The starting design is a helical minibinder of 94 residues, modelled against a bacterial transcriptional regulator of the GntR family.

Target sequence: MLDLLNVNPSNGDPIYRQLSDQIVRLIVGGQLQPQEVLPSVRQIAEHLAVNPMTVSRAIQQLVEQGWLERRRGQPTRVAQRGDSQGTSSADLMAPQVNSLINQAKQLGVSLEELNAIIAKAWQQAQ

Starting binder: HLSRRAFERSFRALIREFDRFLREVPDDDDDYVDSPEFRRELKRRFRRALLRHRGNGSEDDPFYRVFVRNLFEGEGDDNEQFYRASEEDYYRRY

Here is the predicted structure of the unmutated complex.
């Protein structure tokens, strides 16, 4: 897992954002499986040569968003898909999808048209 | 009003204390690192280190206040950026 992490101080994005975004991508992409144990804040900070509080901030954000879970005296883990709190990657997209749908309806875009737009954009983003 | 050398020595002393304390936290207890208890204990250790290093561990020490604020709330993502931001804040304000 550590070998998959990197940060670029010249990027313009805060390093905690770069780190949190990378971890989300690893979870969504399946490189990090539910319940998989993450390295400690100290281990990540040493590997990336960043302040441990920057790493701590990124991890805490992901716990609050439901991507990671913590228990006292246990390492940080990837949150279980469909745990008792019920968060999946698709569920995390719901607010953005609902906003898109509302805008599409306001503009008179049909579901068929919206699906075509999504499919086209999906091809171009890859 | 610390000289720049005294500032640098004090800064390094607190960085060493921070590193030492982090090594005392078990790798399987990251929840503690984000806790108010961790922050409180770390601050206490910083004041004790400053007392040993400079003879003054007061919460009112301008160096201490700048260091702690920038550690927890600052934009410096590595020790170089952290040092530069703290140095700028300390000498600009005091």

The binder's first and third helices set F18, L22, L71 and F72 against a hydrophobic patch formed by target P52 and M53. An acidic binder loop, from D27 to D34, lies along target S40 to R42 and the target loop from R70 to P75, while binder D77 reaches target I15 and N51. Every verdict on binding here comes from a prediction, and the structures too are computed rather than measured. Each candidate is compared with the baseline, the best design so far.

## Glycine at 77

Binder D77 rests against target I15 and shares a backbone hydrogen bond with target N51. What happens when D77G removes its side chain?

The prediction hardly moves, and the baseline stays. G77 keeps the N51 bond and trades the I15 contact for a backbone bond to target T54, so the aspartate seems dispensable.

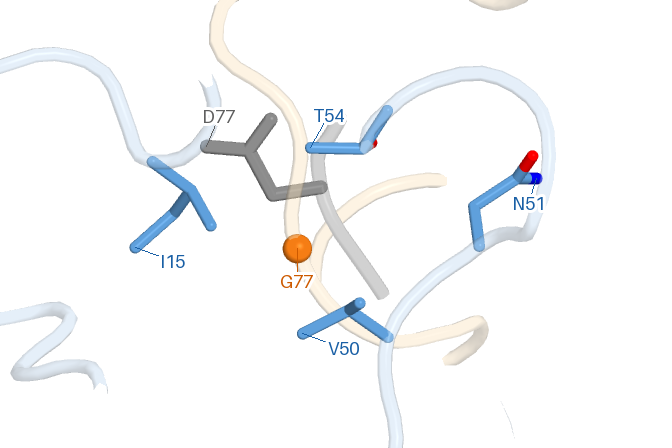
D77G is shown with target I15, V50, N51 and T54, with the old residue gray, the new one orange and the target's residues blue. Each close-up shows one of several predicted models, with close polar atoms joined by dashes; only those that persist from model to model count as bonds in the text.

## Histidine at 77

Would a ring, through D77H, make more of the same contacts with target I15 and N51?

It is a predicted draw, and D77 remains. H77 only grazes target I15, N51 and T54, which again suggests that this side chain contributes little.

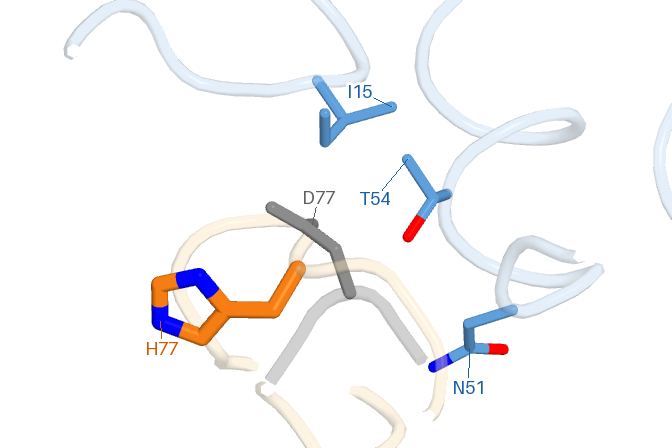
D77H appears beside target I15, N51 and T54.

## Serine at 71

In the third helix, binder L71 leans on target M53. How does the small, polar replacement L71S fare?

It brings a predicted loss and is dropped. The candidate cannot be placed reliably on the target, so its contacts are unknown, but serine probably lacks the hydrophobic surface to cover a methionine.

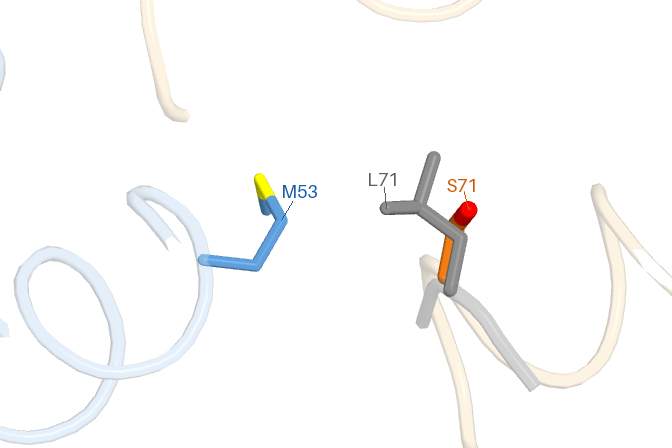
L71S is drawn with target M53.

## Tyrosine at 18

Binder F18, in the first helix, covers target P52 and M53. Does the hydroxyl added by F18Y matter?

Predicted binding is essentially unchanged, so F18 stays. Tyrosine covers the same residues, and the shared aromatic ring is likely what counts.

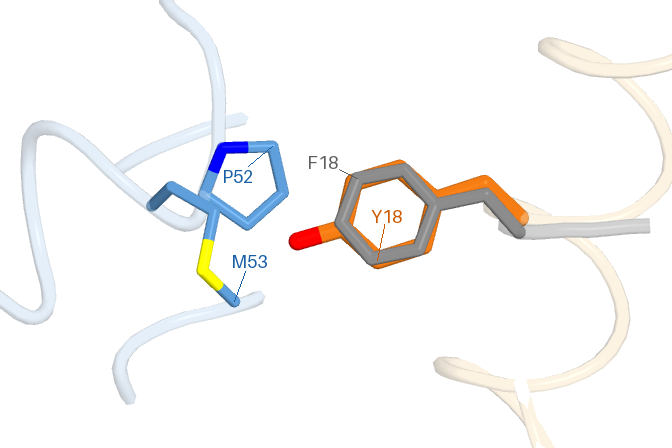
F18Y is seen against target P52 and M53.

## Lysine at 78

Binder loop residue D78 only brushes target A49 and N51. What comes of reversing its charge with D78K?

Neither a gain nor a loss is predicted, and the replacement is not kept. The longer lysine reaches target P9, I15 and V50. Perhaps the cost of holding a flexible, charged chain against nonpolar residues cancels the extra packing.

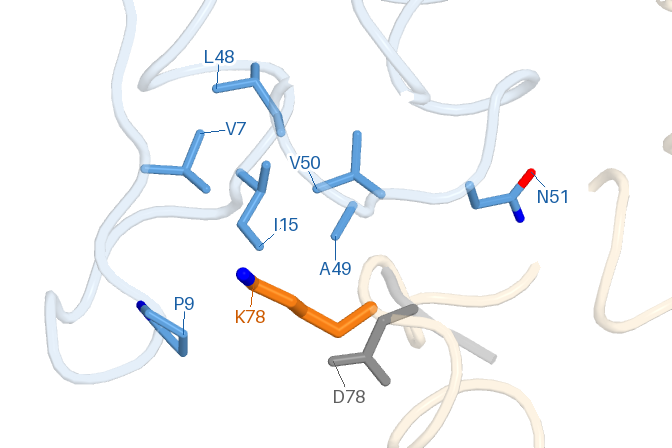
D78K is shown among target residues including P9, I15, A49, V50 and N51.

## Glycine at 34

At the end of the binder's acidic loop, D34 hydrogen bonds to target S56 and forms a salt bridge with target R70. Which way does D34G move the design?

The answer is a predicted gain, and this candidate becomes the baseline. G34 has little contact of its own, but binder D30 now pairs with target R70, binder D31 lies against that arginine, and binder V33 meets target V41. Glycine may let the loop settle so that its neighbours fit more closely.

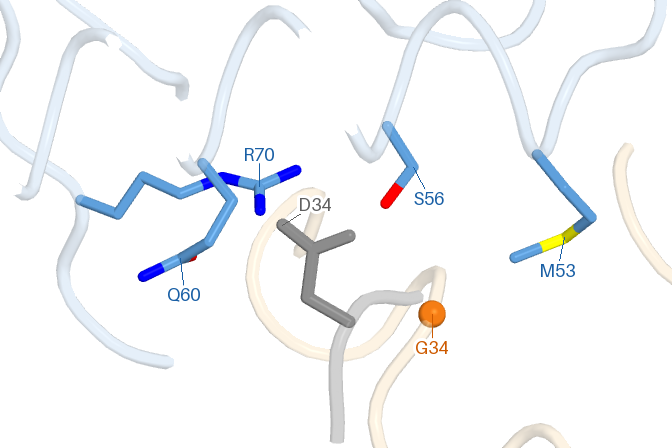
D34G appears with target M53, S56, Q60 and R70.

## Isoleucine at 79

Binder N79, in the fourth helix, sits in light contact with target A49, V50 and N51. Does the hydrophobic replacement N79I suit that spot?

A loss is predicted, so N79 stays. With no dependable model of the complex, contacts cannot explain it, though a branched, nonpolar side chain may fit poorly beside the target's backbone.

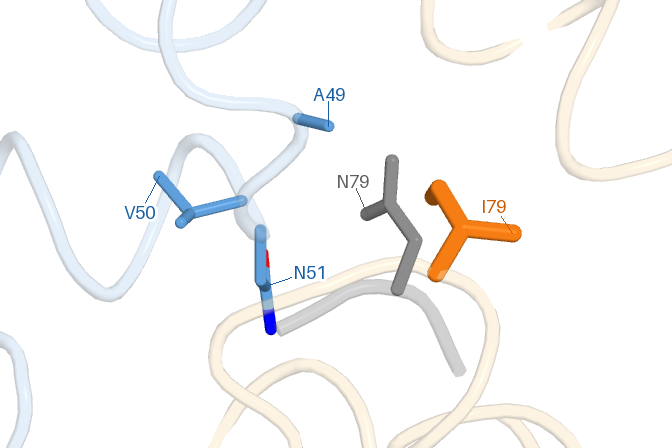
N79I, laid onto the earlier design's pose, is shown with target A49, V50 and N51.

## Alanine at 31

Binder loop residue D31 now lies against target R70. What follows when D31A trims it to a methyl group?

A large predicted gain follows, and A31 joins G34 in the baseline. The alanine nestles against target R70, R71 and R72. Binder D29 and Y32 also reach R72, and the backbone of binder V33 bonds to R70, although binder D28 no longer packs against target Q74. A small, uncharged side chain apparently lets the two loops close together, even among arginines that might seem to call for an acid.

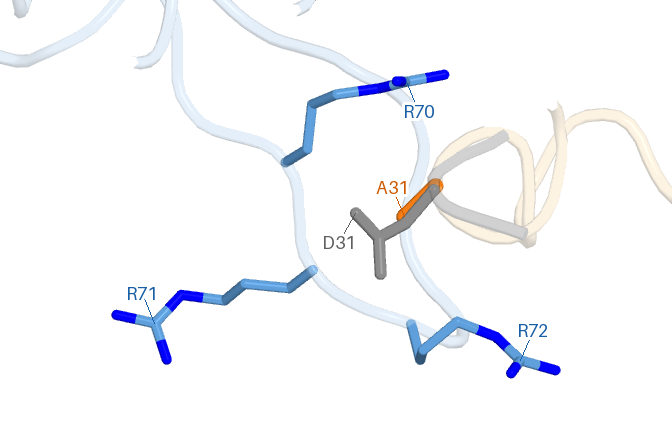
D31A is drawn beside target R70, R71 and R72.

## Glycine at 31

With binder A31 touching target R70, R71 and R72, what does going smaller still, by A31G, do?

This candidate shows a predicted loss, and alanine is retained. G31 only skims the target loop, binder D29 stops packing against target R72, and binder D30 loses its salt bridge to target R70. The methyl group probably fills a small space and steadies the loop.

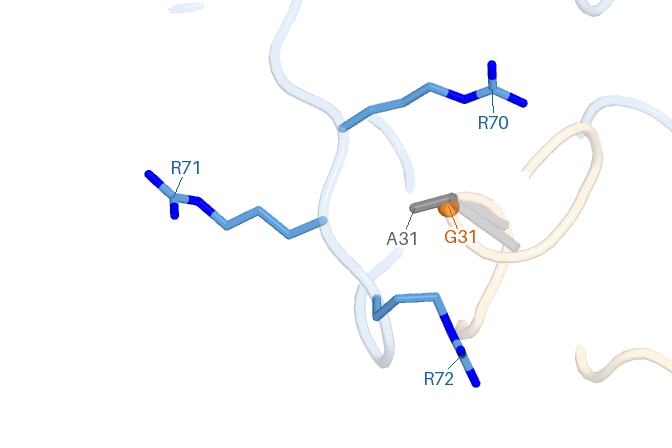
A31G is shown with target R70, R71 and R72.

## Aspartate at 22

In the baseline, L22 of the binder's first helix touches target R42 and P52. How does L22D, which puts an acid near that arginine, compare?

It comes out as a predicted loss and is set aside. D22 makes a backbone hydrogen bond to target R42, but the leucine's packing is gone and no salt bridge takes its place. Nonpolar bulk seems more useful here than charge.

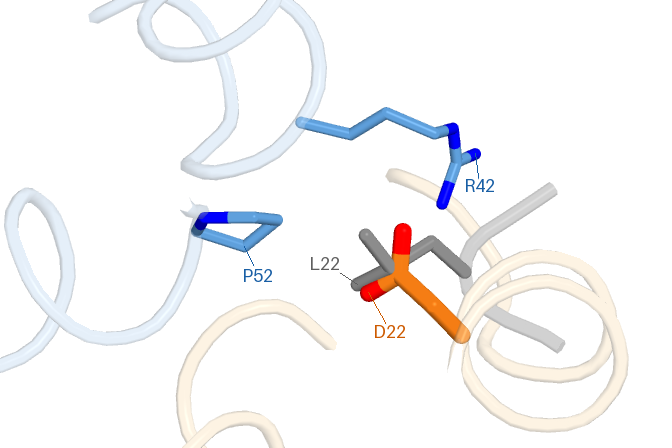
L22D appears next to target R42 and P52.

## Tyrosine at 29

Binder loop residue D29 lies against target R72 and G73, with a salt bridge to the former and a hydrogen bond to the latter's backbone. What does an aromatic replacement, D29Y, bring?

The predicted loss is large, and D29 stays. Y29 keeps only the packing against G73, while binder A31 loses target R71 and R72. New contacts elsewhere do not compensate, likely because the aspartate's polar bonds hold this stretch in position.

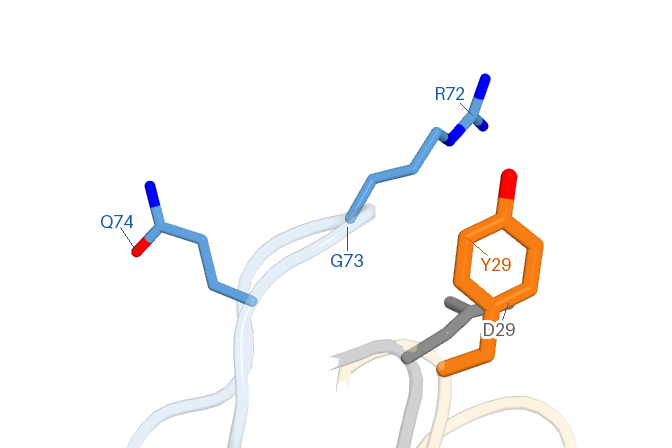
D29Y is seen with target R72, G73 and Q74.

## Phenylalanine at 32

In the same loop, binder Y32 rests on target R72. Does removing its hydroxyl with Y32F change anything?

The candidate is level with the baseline in the prediction, so Y32 remains. F32 rests on the same arginine, suggesting that the ring supplies the contact.

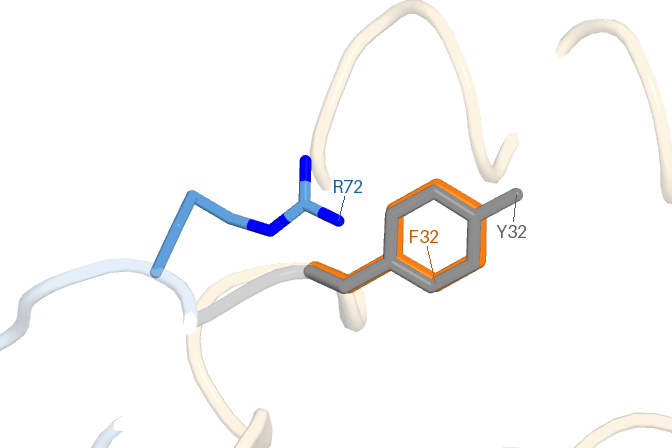
Y32F is drawn against target R72.

## Glycine at 77 and threonine at 78

Binder loop residues D77 and D78 now make only glancing contact, the first with target I15, V50, N51 and T54, the second with target P9, I15, A49 and V50. What do D77G and D78T do together?

They give a predicted gain, and both enter the baseline. G77 bonds backbone to backbone with target N51, and T78 packs against target P9 and I15. A flexible glycine and a compact, uncharged threonine may suit this largely nonpolar surface. Neither can take the credit alone: D77G was neutral in the starting design, and D78T is not tested separately.

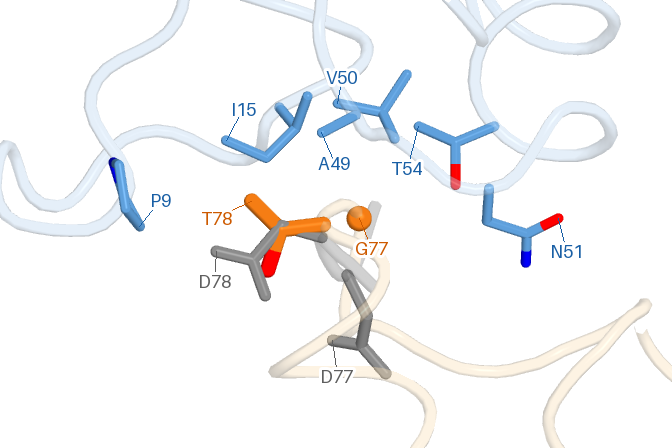
D77G and D78T are shown with target P9, I15, A49, V50, N51 and T54.

## Glutamate at 27

Binder loop residue D27 is by now only loosely in touch with target S40, R42, Q43 and P75. Does the longer reach of D27E make a difference?

The prediction is a tie, and D27 is kept. E27 forms a salt bridge with target R42 and a hydrogen bond to target Q43, but such bonds may do little more than repay the cost of displacing water.

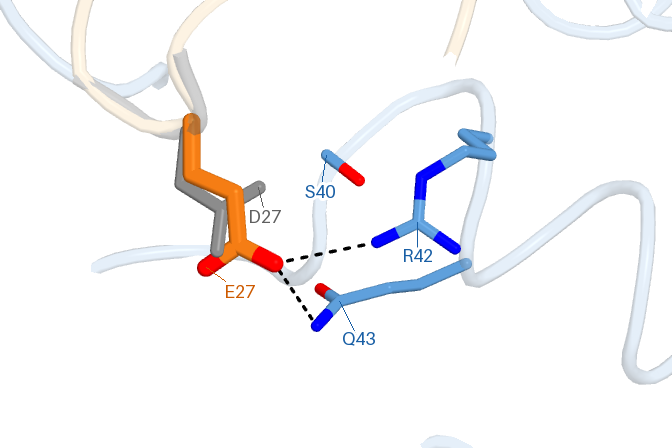
D27E appears with target S40, R42 and Q43.

## Alanine at 29

Binder D29 still holds its salt bridge to target R72 and its bond to the backbone of target G73. How does a small replacement, D29A, fare?

The result is a predicted loss, leaving the baseline as it is. A29 has no lasting contact, binder A31 slips off target R71 and R72, and binder Y32 also leaves R72. Since both a small and a bulky replacement fall short, the carboxylate itself is probably what matters.

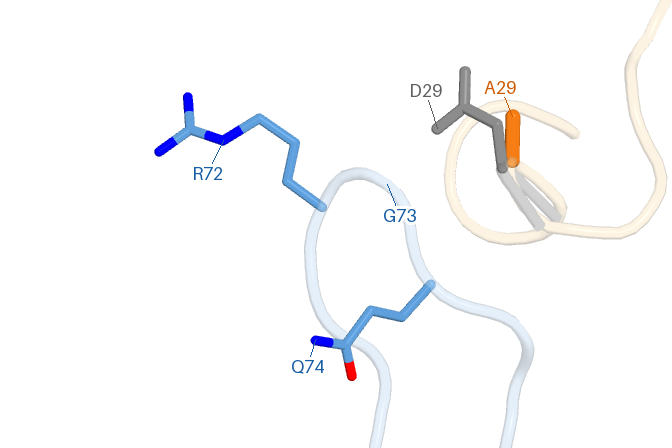
D29A is drawn with target R72, G73 and Q74.

## Isoleucine at 81

Binder Q81, in the fourth helix, just reaches target P9 and I15. What does Q81I do beside these nonpolar residues?

It produces a predicted loss and is not carried forward. I81 scarcely meets I15, binder T78 loses its packing there, and binder N79 gives up its backbone bond to target A49 and its packing against target V50. The branched side chain may disturb how this segment sits.

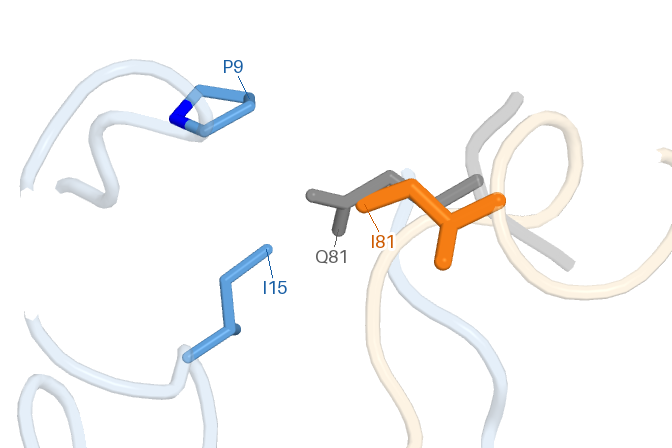
Q81I is shown near target P9 and I15.

## Lysine at 19

In the first helix, binder D19 sits close to another negative charge, target E46. What is the effect of switching the sign with D19K?

Predicted binding holds steady, and D19 stays. The like-charge pairing disappears, but K19 finds no stable partner, and binder D30 loses its bonds to target R70 and T76. These effects may offset each other.

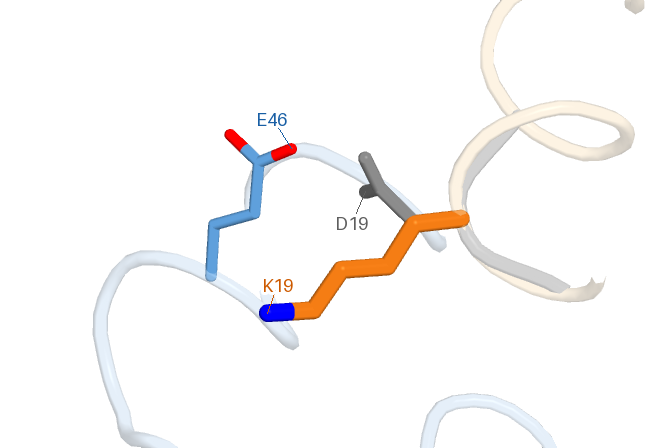
D19K appears beside target E46.

## Arginine at 72

Binder F72, in the third helix, presses on target M53. Where does F72R, exchanging the ring for a long, charged chain, leave the design?

It leaves it with a large predicted loss, so F72 is retained. The new arginine has no settled contact. Binder F38 also loses target M53, binder L71 its backbone bond to target N51, and binder D29 its packing against target R72. The phenylalanine likely supports a hydrophobic cluster that positions much of the interface.

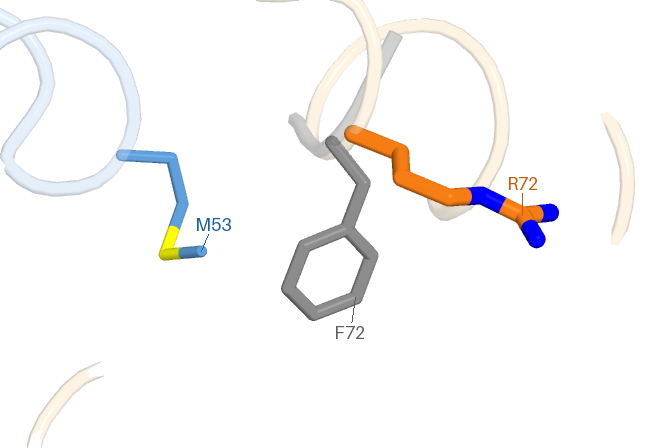
Binder replacement F72R is drawn with target M53.

## What this target wants

The best design carries D31A, D34G, D77G and D78T. It shows a large predicted gain over the start, and its interface is modelled with confidence.

Final binder: HLSRRAFERSFRALIREFDRFLREVPDDDDAYVGSPEFRRELKRRFRRALLRHRGNGSEDDPFYRVFVRNLFEGEGGTNEQFYRASEEDYYRRY

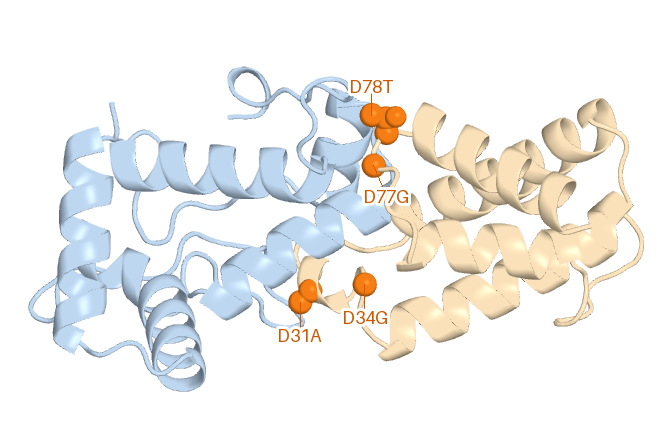
The whole final complex is shown with the target pale blue, the binder pale orange and the side chains that differ from the start as orange spheres.

The predictions favor hydrophobic cover for target P52 and M53, supplied by binder F18, L22, F38, L71 and F72. Tyrosine is tolerated at 18, but the polar or charged replacements tried at 22, 71 and 72 are best avoided, arginine at 72 above all.

Against the target's arginine-rich loop, they favor acids at particular places. Binder D29 pairs with target R72 and binder D30 with target R70, whereas binder position 31 prefers alanine to either aspartate or glycine, and 34 prefers glycine to aspartate. Either tyrosine or phenylalanine serves at 32.

Near target P9, I15 and A49 to N51, they favor binder G77 and T78 together, with N79 and Q81 left in place and isoleucine avoided at both. An extra salt bridge from binder position 27 or a charge reversal at 19 brings no predicted advantage. Overall, the predictions favor an intact hydrophobic centre flanked by loops whose small residues let them lie close to the target.